The target is a DUF6892 domain-containing protein from Streptomycetaceae, and the sequence used here may be just one domain of it.

Target sequence: MTAFRDFNFKLLVVEQLMYWDKTLTPEFSLREHMRARGVEDLDAYVEEKELEYTVLDEARAYFEALEIPAELLATVEELTFDGGHQAFMECAPVWDGEDDLFDVRSLDDLDLLPNLKLFTGARELTLTIPDAVEVLEARGIATR

The site is mostly loop, and we approach it with a 69-residue helical minibinder.

Starting binder sequence: SKRVDEEAVEELARKIREHMRDEEKKREAIEVVEEAYRDGATFEEFARRLGERGFYYFGYHVREAAKER

The two are predicted to dock like this:
């Protein structure tokens, strides 16, 4: 079983495989997912439930349960940390990029990505993981 | 490279006002949007200018709006 230890790290892998490469299918849309559950107006739902600046439970449950086969994980050669990721919007439909909601807190999940060669946005990780660049480079992963 | 129309600018500014919690950053992001509009910028240029100022989240919204048009 390939279980991720860091939810936010998993979202970086989801961004690459589901939204960029499109090899992890089907693509998740929070709006469509909530519509299927009887929520026709996601914006109204978020406002009524006061869920701004949070990961919605439905999105967290979906991505936590999502199985990513080891053969797909082996295809990941590049990851990017960027506040503009679609995976973040599909978790937190109202967000402004000005807090730590999607900060990666552990790089232990690098063990799941045997062919990772490049991590873009590594300096952003150092706000939470001060030695992130050293950890990546010690494993032979180029940083930008 | 499609120029941003007034409707797209107004919607983006509205989103910035509704989503951003920090009033100073909100004002700065609005300035970026208004300046780019005055310059006749394309959607790509809007996204780039927002990203250069650290407003990456709203650059995503610009890119998505461009796909719809």

The target's loops supply Y53, the stretch D82 to H85, and the stretch P93 to D99, where hydrophobic V94 and W95 precede acidic D96, E98 and D99. Its helices add E15, Q86, M89 and E90. Every structure and binding effect described here is computed rather than measured. Each step makes a mutation in the baseline, the best design so far, which at first is the starting binder.

Step 1. For Y60H, the model expects binding to fall. The binder's Y60, on helix 4, rests against target G84, Q86 and M89, whereas the histidine variant cannot be placed reliably. A smaller, more polar ring probably covers this patch less well, and Y60 stays.

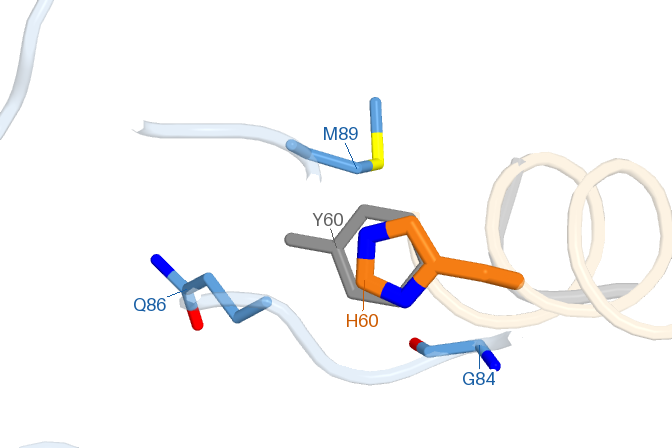
Y60H beside target G84, Q86 and M89, with the old side chain in gray, the new one in orange and target residues in blue. Throughout, dashed lines are the polar contacts of just the one model drawn; the text goes by what most predictions agree on, which may be fewer bonds.

Step 2. The H19R change is predicted to hurt binding badly. On binder helix 1, H19 makes a backbone hydrogen bond to target Y53 and leans on target V94. With arginine, no dependable complex emerges, perhaps because the long, charged chain does not fit where the compact ring sits.

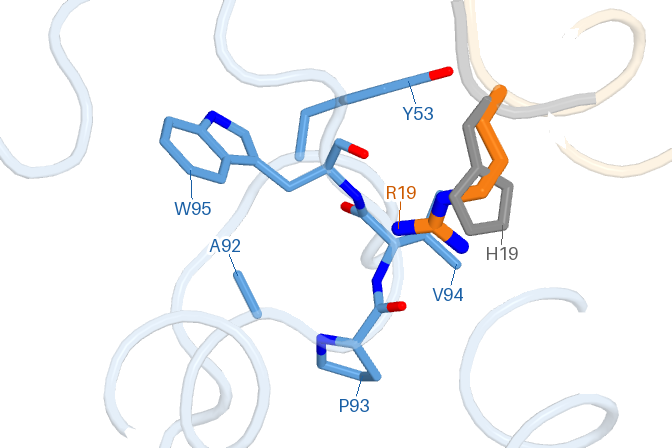
H19R laid onto the baseline pose, near target Y53, V94 and W95.

Step 3. Introducing M20F into the binder sharply lowers its predicted affinity. This loop methionine only grazes target Y53, D96 and E98, yet phenylalanine leaves the binding mode uncertain. Such light contacts do not explain the loss, though a rigid ring may be harder for the loop to accommodate.

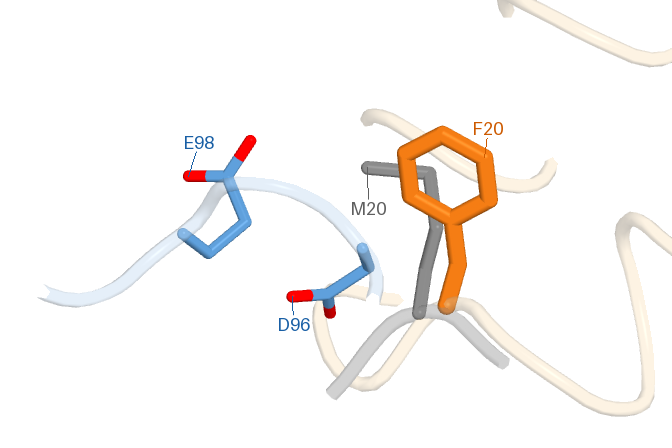
M20F beside target D96 and E98.

Step 4. The H19V variant comes next, and its modelled binding is far weaker than the baseline's. No reliable structure shows whether the contacts with target Y53 and V94 survive. Valine is small, so excess length cannot be the problem here; its branched, nonpolar side chain may suit this part of the helix poorly.

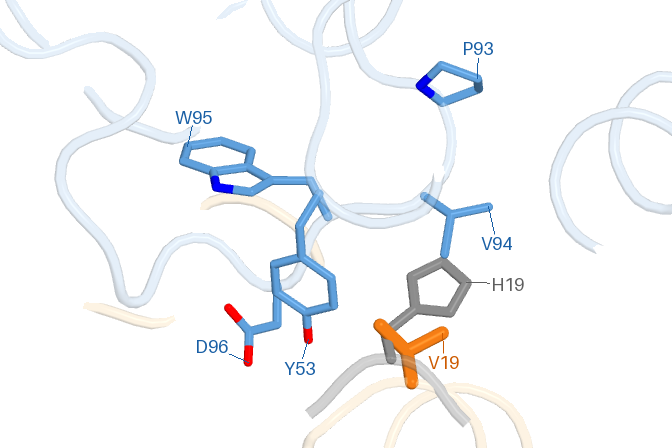
H19V among target Y53, V94, W95 and D96.

Step 5. For H19N, the model expects binding to hold. Asparagine keeps the backbone hydrogen bond to target Y53 but gives up the contact with target V94. Set beside arginine and valine, this suggests that a compact polar residue matters more than the ring itself. With no clear gain, the baseline retains H19.

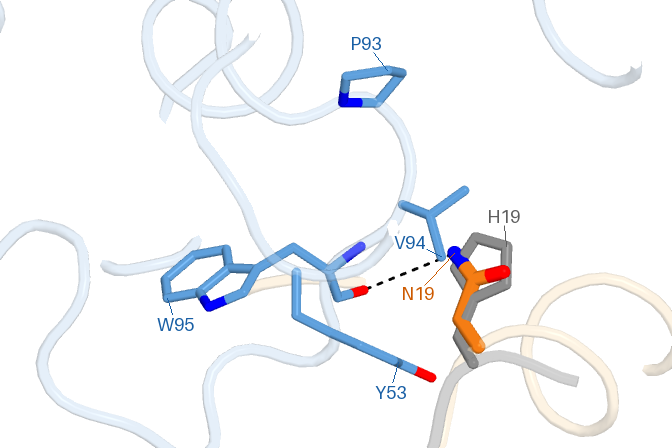
H19N among target Y53, P93, V94 and W95.

Step 6. The R21E change is predicted to hurt binding severely. From a binder loop, R21 lies against target Y53, makes a backbone hydrogen bond to D96, and forms salt bridges with D96 and D99. The glutamate variant has no trustworthy placement, plausibly because it brings negative charge up to an acidic loop.

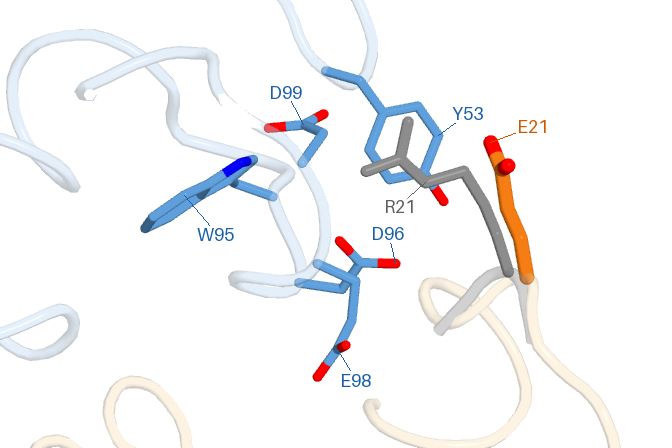
R21E laid onto the baseline pose, near target Y53, D96 and D99.

Step 7. Introducing R21V greatly lowers the binder's computed affinity, and the docking is again uncertain. Valine is neutral and short, so it cannot pair with target D96 or D99. Avoiding repulsion is apparently not enough, and the position seems to need the attraction that arginine provides.

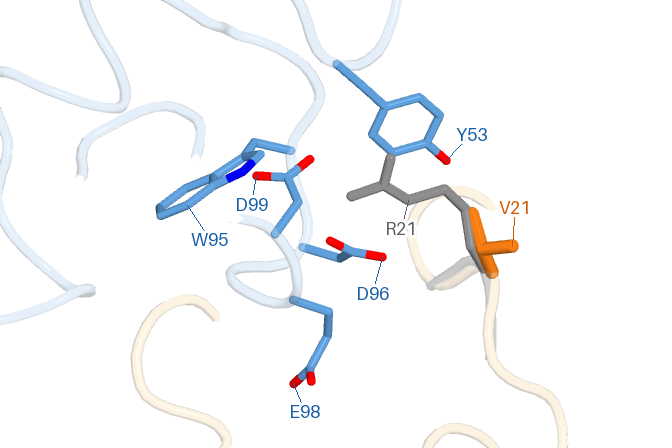
R21V laid onto the baseline pose, near target Y53, D96 and D99.

Step 8. We turn to the K25M variant, whose predicted binding is much weaker than the baseline's. On binder helix 2, K25 lies along target E98 and forms a salt bridge with it. Methionine offers a similarly long, flexible chain without the charge, and the model finds no convincing complex. This points to the ion pair as the important part.

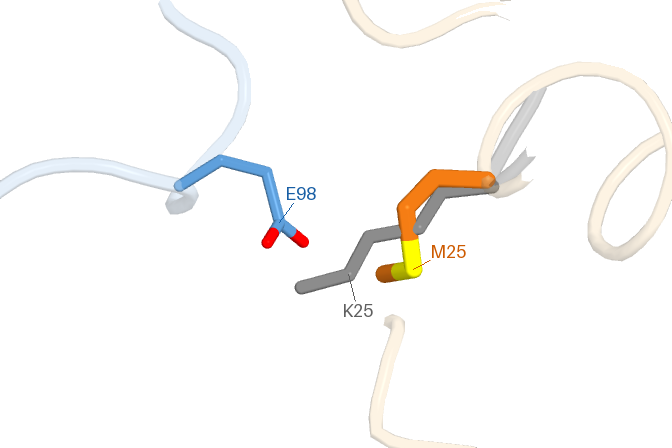
K25M laid onto the baseline pose, beside target E98.

Step 9. For K25Q, the model expects binding to fall steeply. Glutamine could in principle donate a hydrogen bond to target E98, but this variant also lacks a reliable placement. Neither a polar nor a nonpolar neutral residue replaces lysine, which strengthens the case for positive charge.

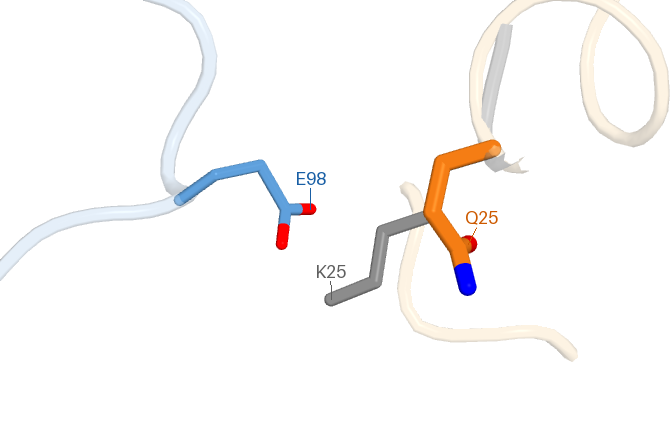
K25Q laid onto the baseline pose, beside target E98.

Step 10. The R21W change is computed to hurt binding heavily, leaving no well-defined complex. Tryptophan offers a broad surface that might meet target Y53, but it has no charge for D96 and D99. Bulk seems a poor substitute for salt bridges, and the baseline is still the starting binder.

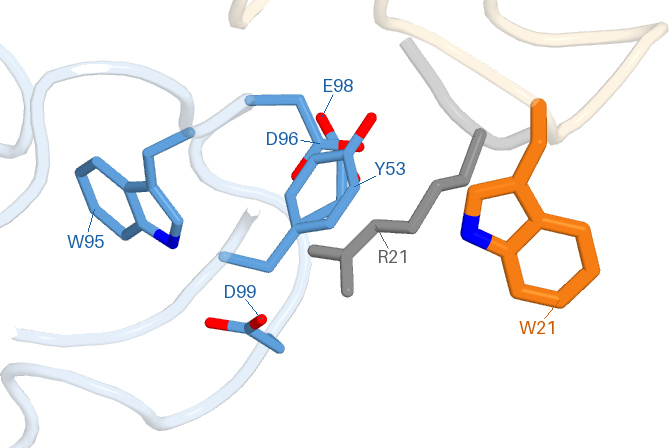
R21W laid onto the baseline pose, near target Y53, D96 and D99.

Step 11. Introducing Y56S into the binder raises its predicted affinity. On helix 4, the tyrosine only brushes target D82, G83 and G84. Serine hydrogen bonds to D82 and sits against G83. Glycines leave the target's backbone exposed, so a short polar side chain can probably settle where a large ring cannot. Y56S joins the baseline.

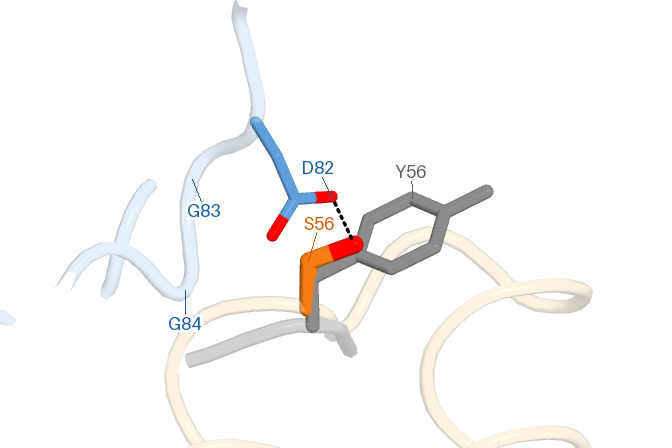
Y56S beside target D82, G83 and G84.

Step 12. The R21E variant is now assessed with S56 in place, and its modelled binding is far weaker than the new baseline's. As before, the binder cannot be docked with confidence. The gain on helix 4 apparently does not offset reversing the charge that faces target D96 and D99.

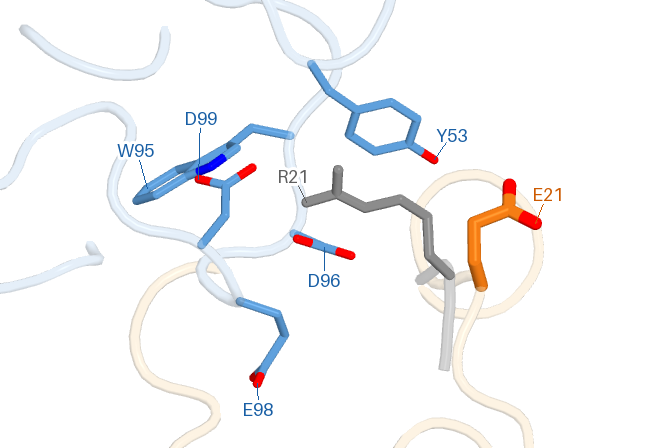
R21E laid onto the pose of the Y56S baseline, near target Y53, D96 and D99.

Step 13. For Y57M, the model expects binding to fall a long way. On binder helix 4, Y57 contacts target M89, W95 and D96 and hydrogen bonds to the W95 backbone. Methionine touches the same residues without that bond, and the binder shifts. Its S56 loses target D82 and G83, and its Y60 loses target G84. The cost may lie in this wider rearrangement, and the mutation is dropped.

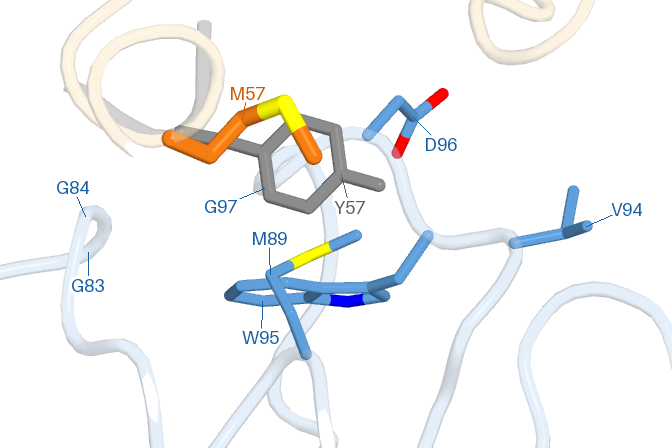
Y57M among target G84, M89, W95 and D96.

Step 14. The H61A change is predicted to hurt binding. H61, also on binder helix 4, presses against target M89, while alanine makes no lasting contact. Binder H19 and Y57 both lose hydrogen bonds to the target's W95 backbone. New bonds, from binder Y57 to the target's A92 backbone and from binder Y60 to target Q86, seem not to compensate. H61 stays.

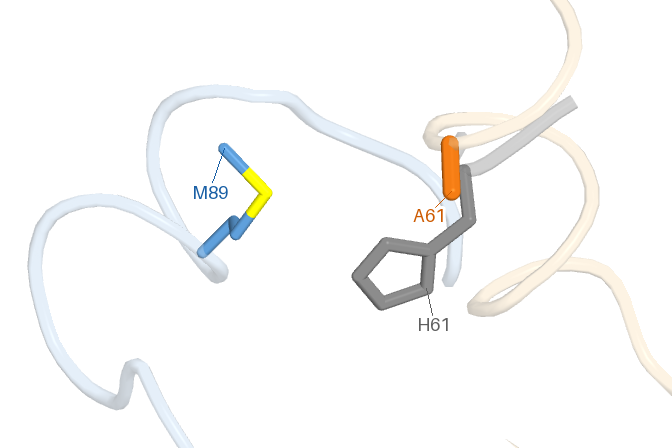
H61A beside target M89.

Step 15. Introducing Y57A raises the binder's computed affinity. Alanine still touches target W95 and D96, but gives up M89 and the hydrogen bond to W95. Binder S56 trades its contacts with target D82 and G83 for a backbone-to-backbone hydrogen bond with G84. Binder M20 settles against target D96, while binder Y60 stops resting on G84.

Methionine and alanine both lack the tyrosine's hydrogen bond, so that loss alone cannot explain their opposite outcomes. A reasonable inference is that alanine lets the helix seat closely against the target backbone, whereas methionine keeps bulk without the tyrosine's anchor. The baseline becomes Y56S+Y57A.

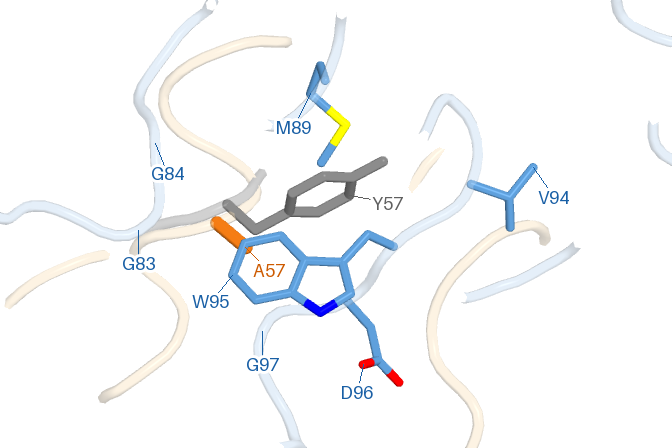
Y57A among target G84, M89, W95 and D96.

Step 16. Consider the H61Y variant, whose predicted binding is on par with the baseline's. By now, binder H61 only skims target M89. Tyrosine makes fuller contact there, and binder Y60 again rests on target G84, but binder H19 loses its hydrogen bond to the target's W95 backbone. Gains and losses may cancel, and H61 is kept.

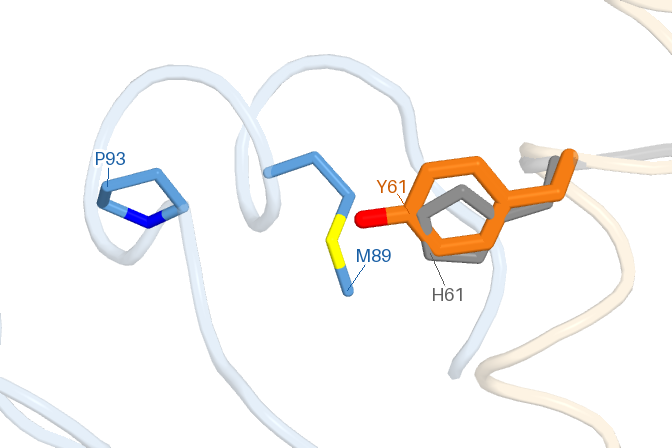
H61Y beside target M89 and P93.

Step 17. For R63M, the model expects binding to fall sharply. From binder helix 4, R63 hydrogen bonds to the backbone of target G84. The methionine side chain cannot donate such a bond, and the variant has no dependable placement. That polar link probably helps hold the helix in position, so R63 stays.

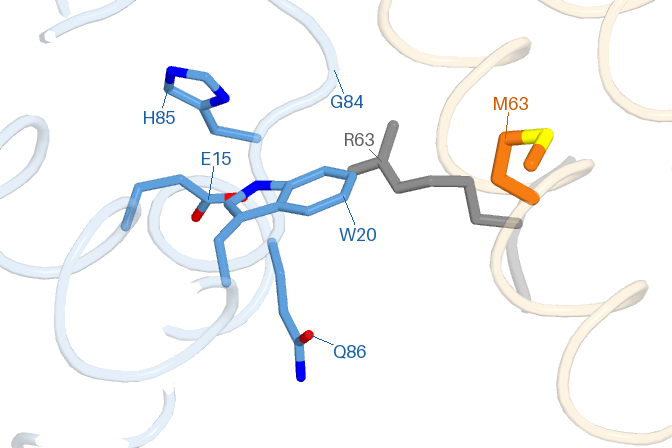
R63M laid onto the baseline pose, near target E15, G84, H85 and Q86.

Step 18. The F46L change is predicted to help binding. This position lies on binder helix 3, and neither phenylalanine nor leucine makes sustained contact with the target, so the contacts do not explain the gain. Leucine might alter how the binder's own helices fit together. The mutation is carried forward.

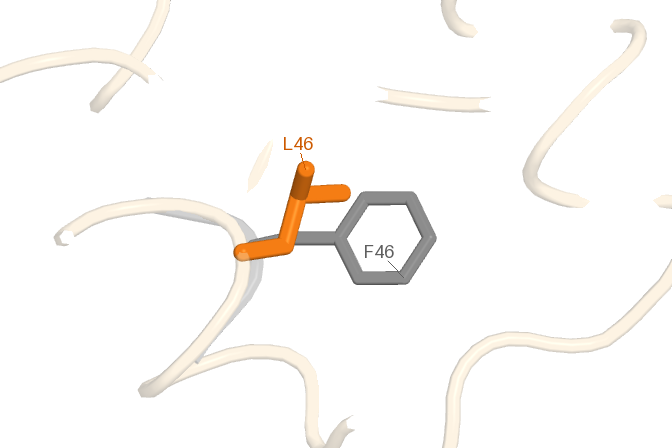
F46L in the binder, with no target residue close enough to be drawn.

The best design in the series is F46L+Y56S+Y57A. It is predicted to bind far better than the starting binder, and its interface is modelled with confidence.

Final binder sequence: SKRVDEEAVEELARKIREHMRDEEKKREAIEVVEEAYRDGATFEELARRLGERGFSAFGYHVREAAKER

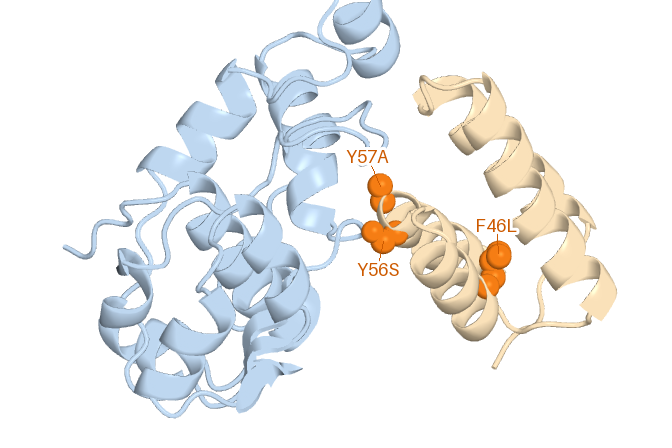
The final complex, with the target in pale blue, the binder in pale orange and the side chains of F46L+Y56S+Y57A as orange spheres.

Against this target, the predictions favor positive charge facing the acidic loop: binder R21 for target D96 and D99, and binder K25 for target E98. Nearby, they favor a compact polar residue, histidine or asparagine, at binder position 19 beside target Y53, and flexible methionine over phenylalanine at position 20.

On binder helix 4, they favor small residues at 56 and 57, with serine by target G84 and alanine against target W95 and D96. Binder Y60 covers target Q86 and M89, and both its backbone and binder R63 hydrogen bond to the target's G84 backbone. Binder position 61 accepts histidine or tyrosine, and away from the interface leucine is preferred to phenylalanine at 46. The predictions argue against removing the binder's charge at 21 or 25, reversing it at 21, and placing arginine or valine at 19, methionine at 57 or 63, histidine at 60, or alanine at 61.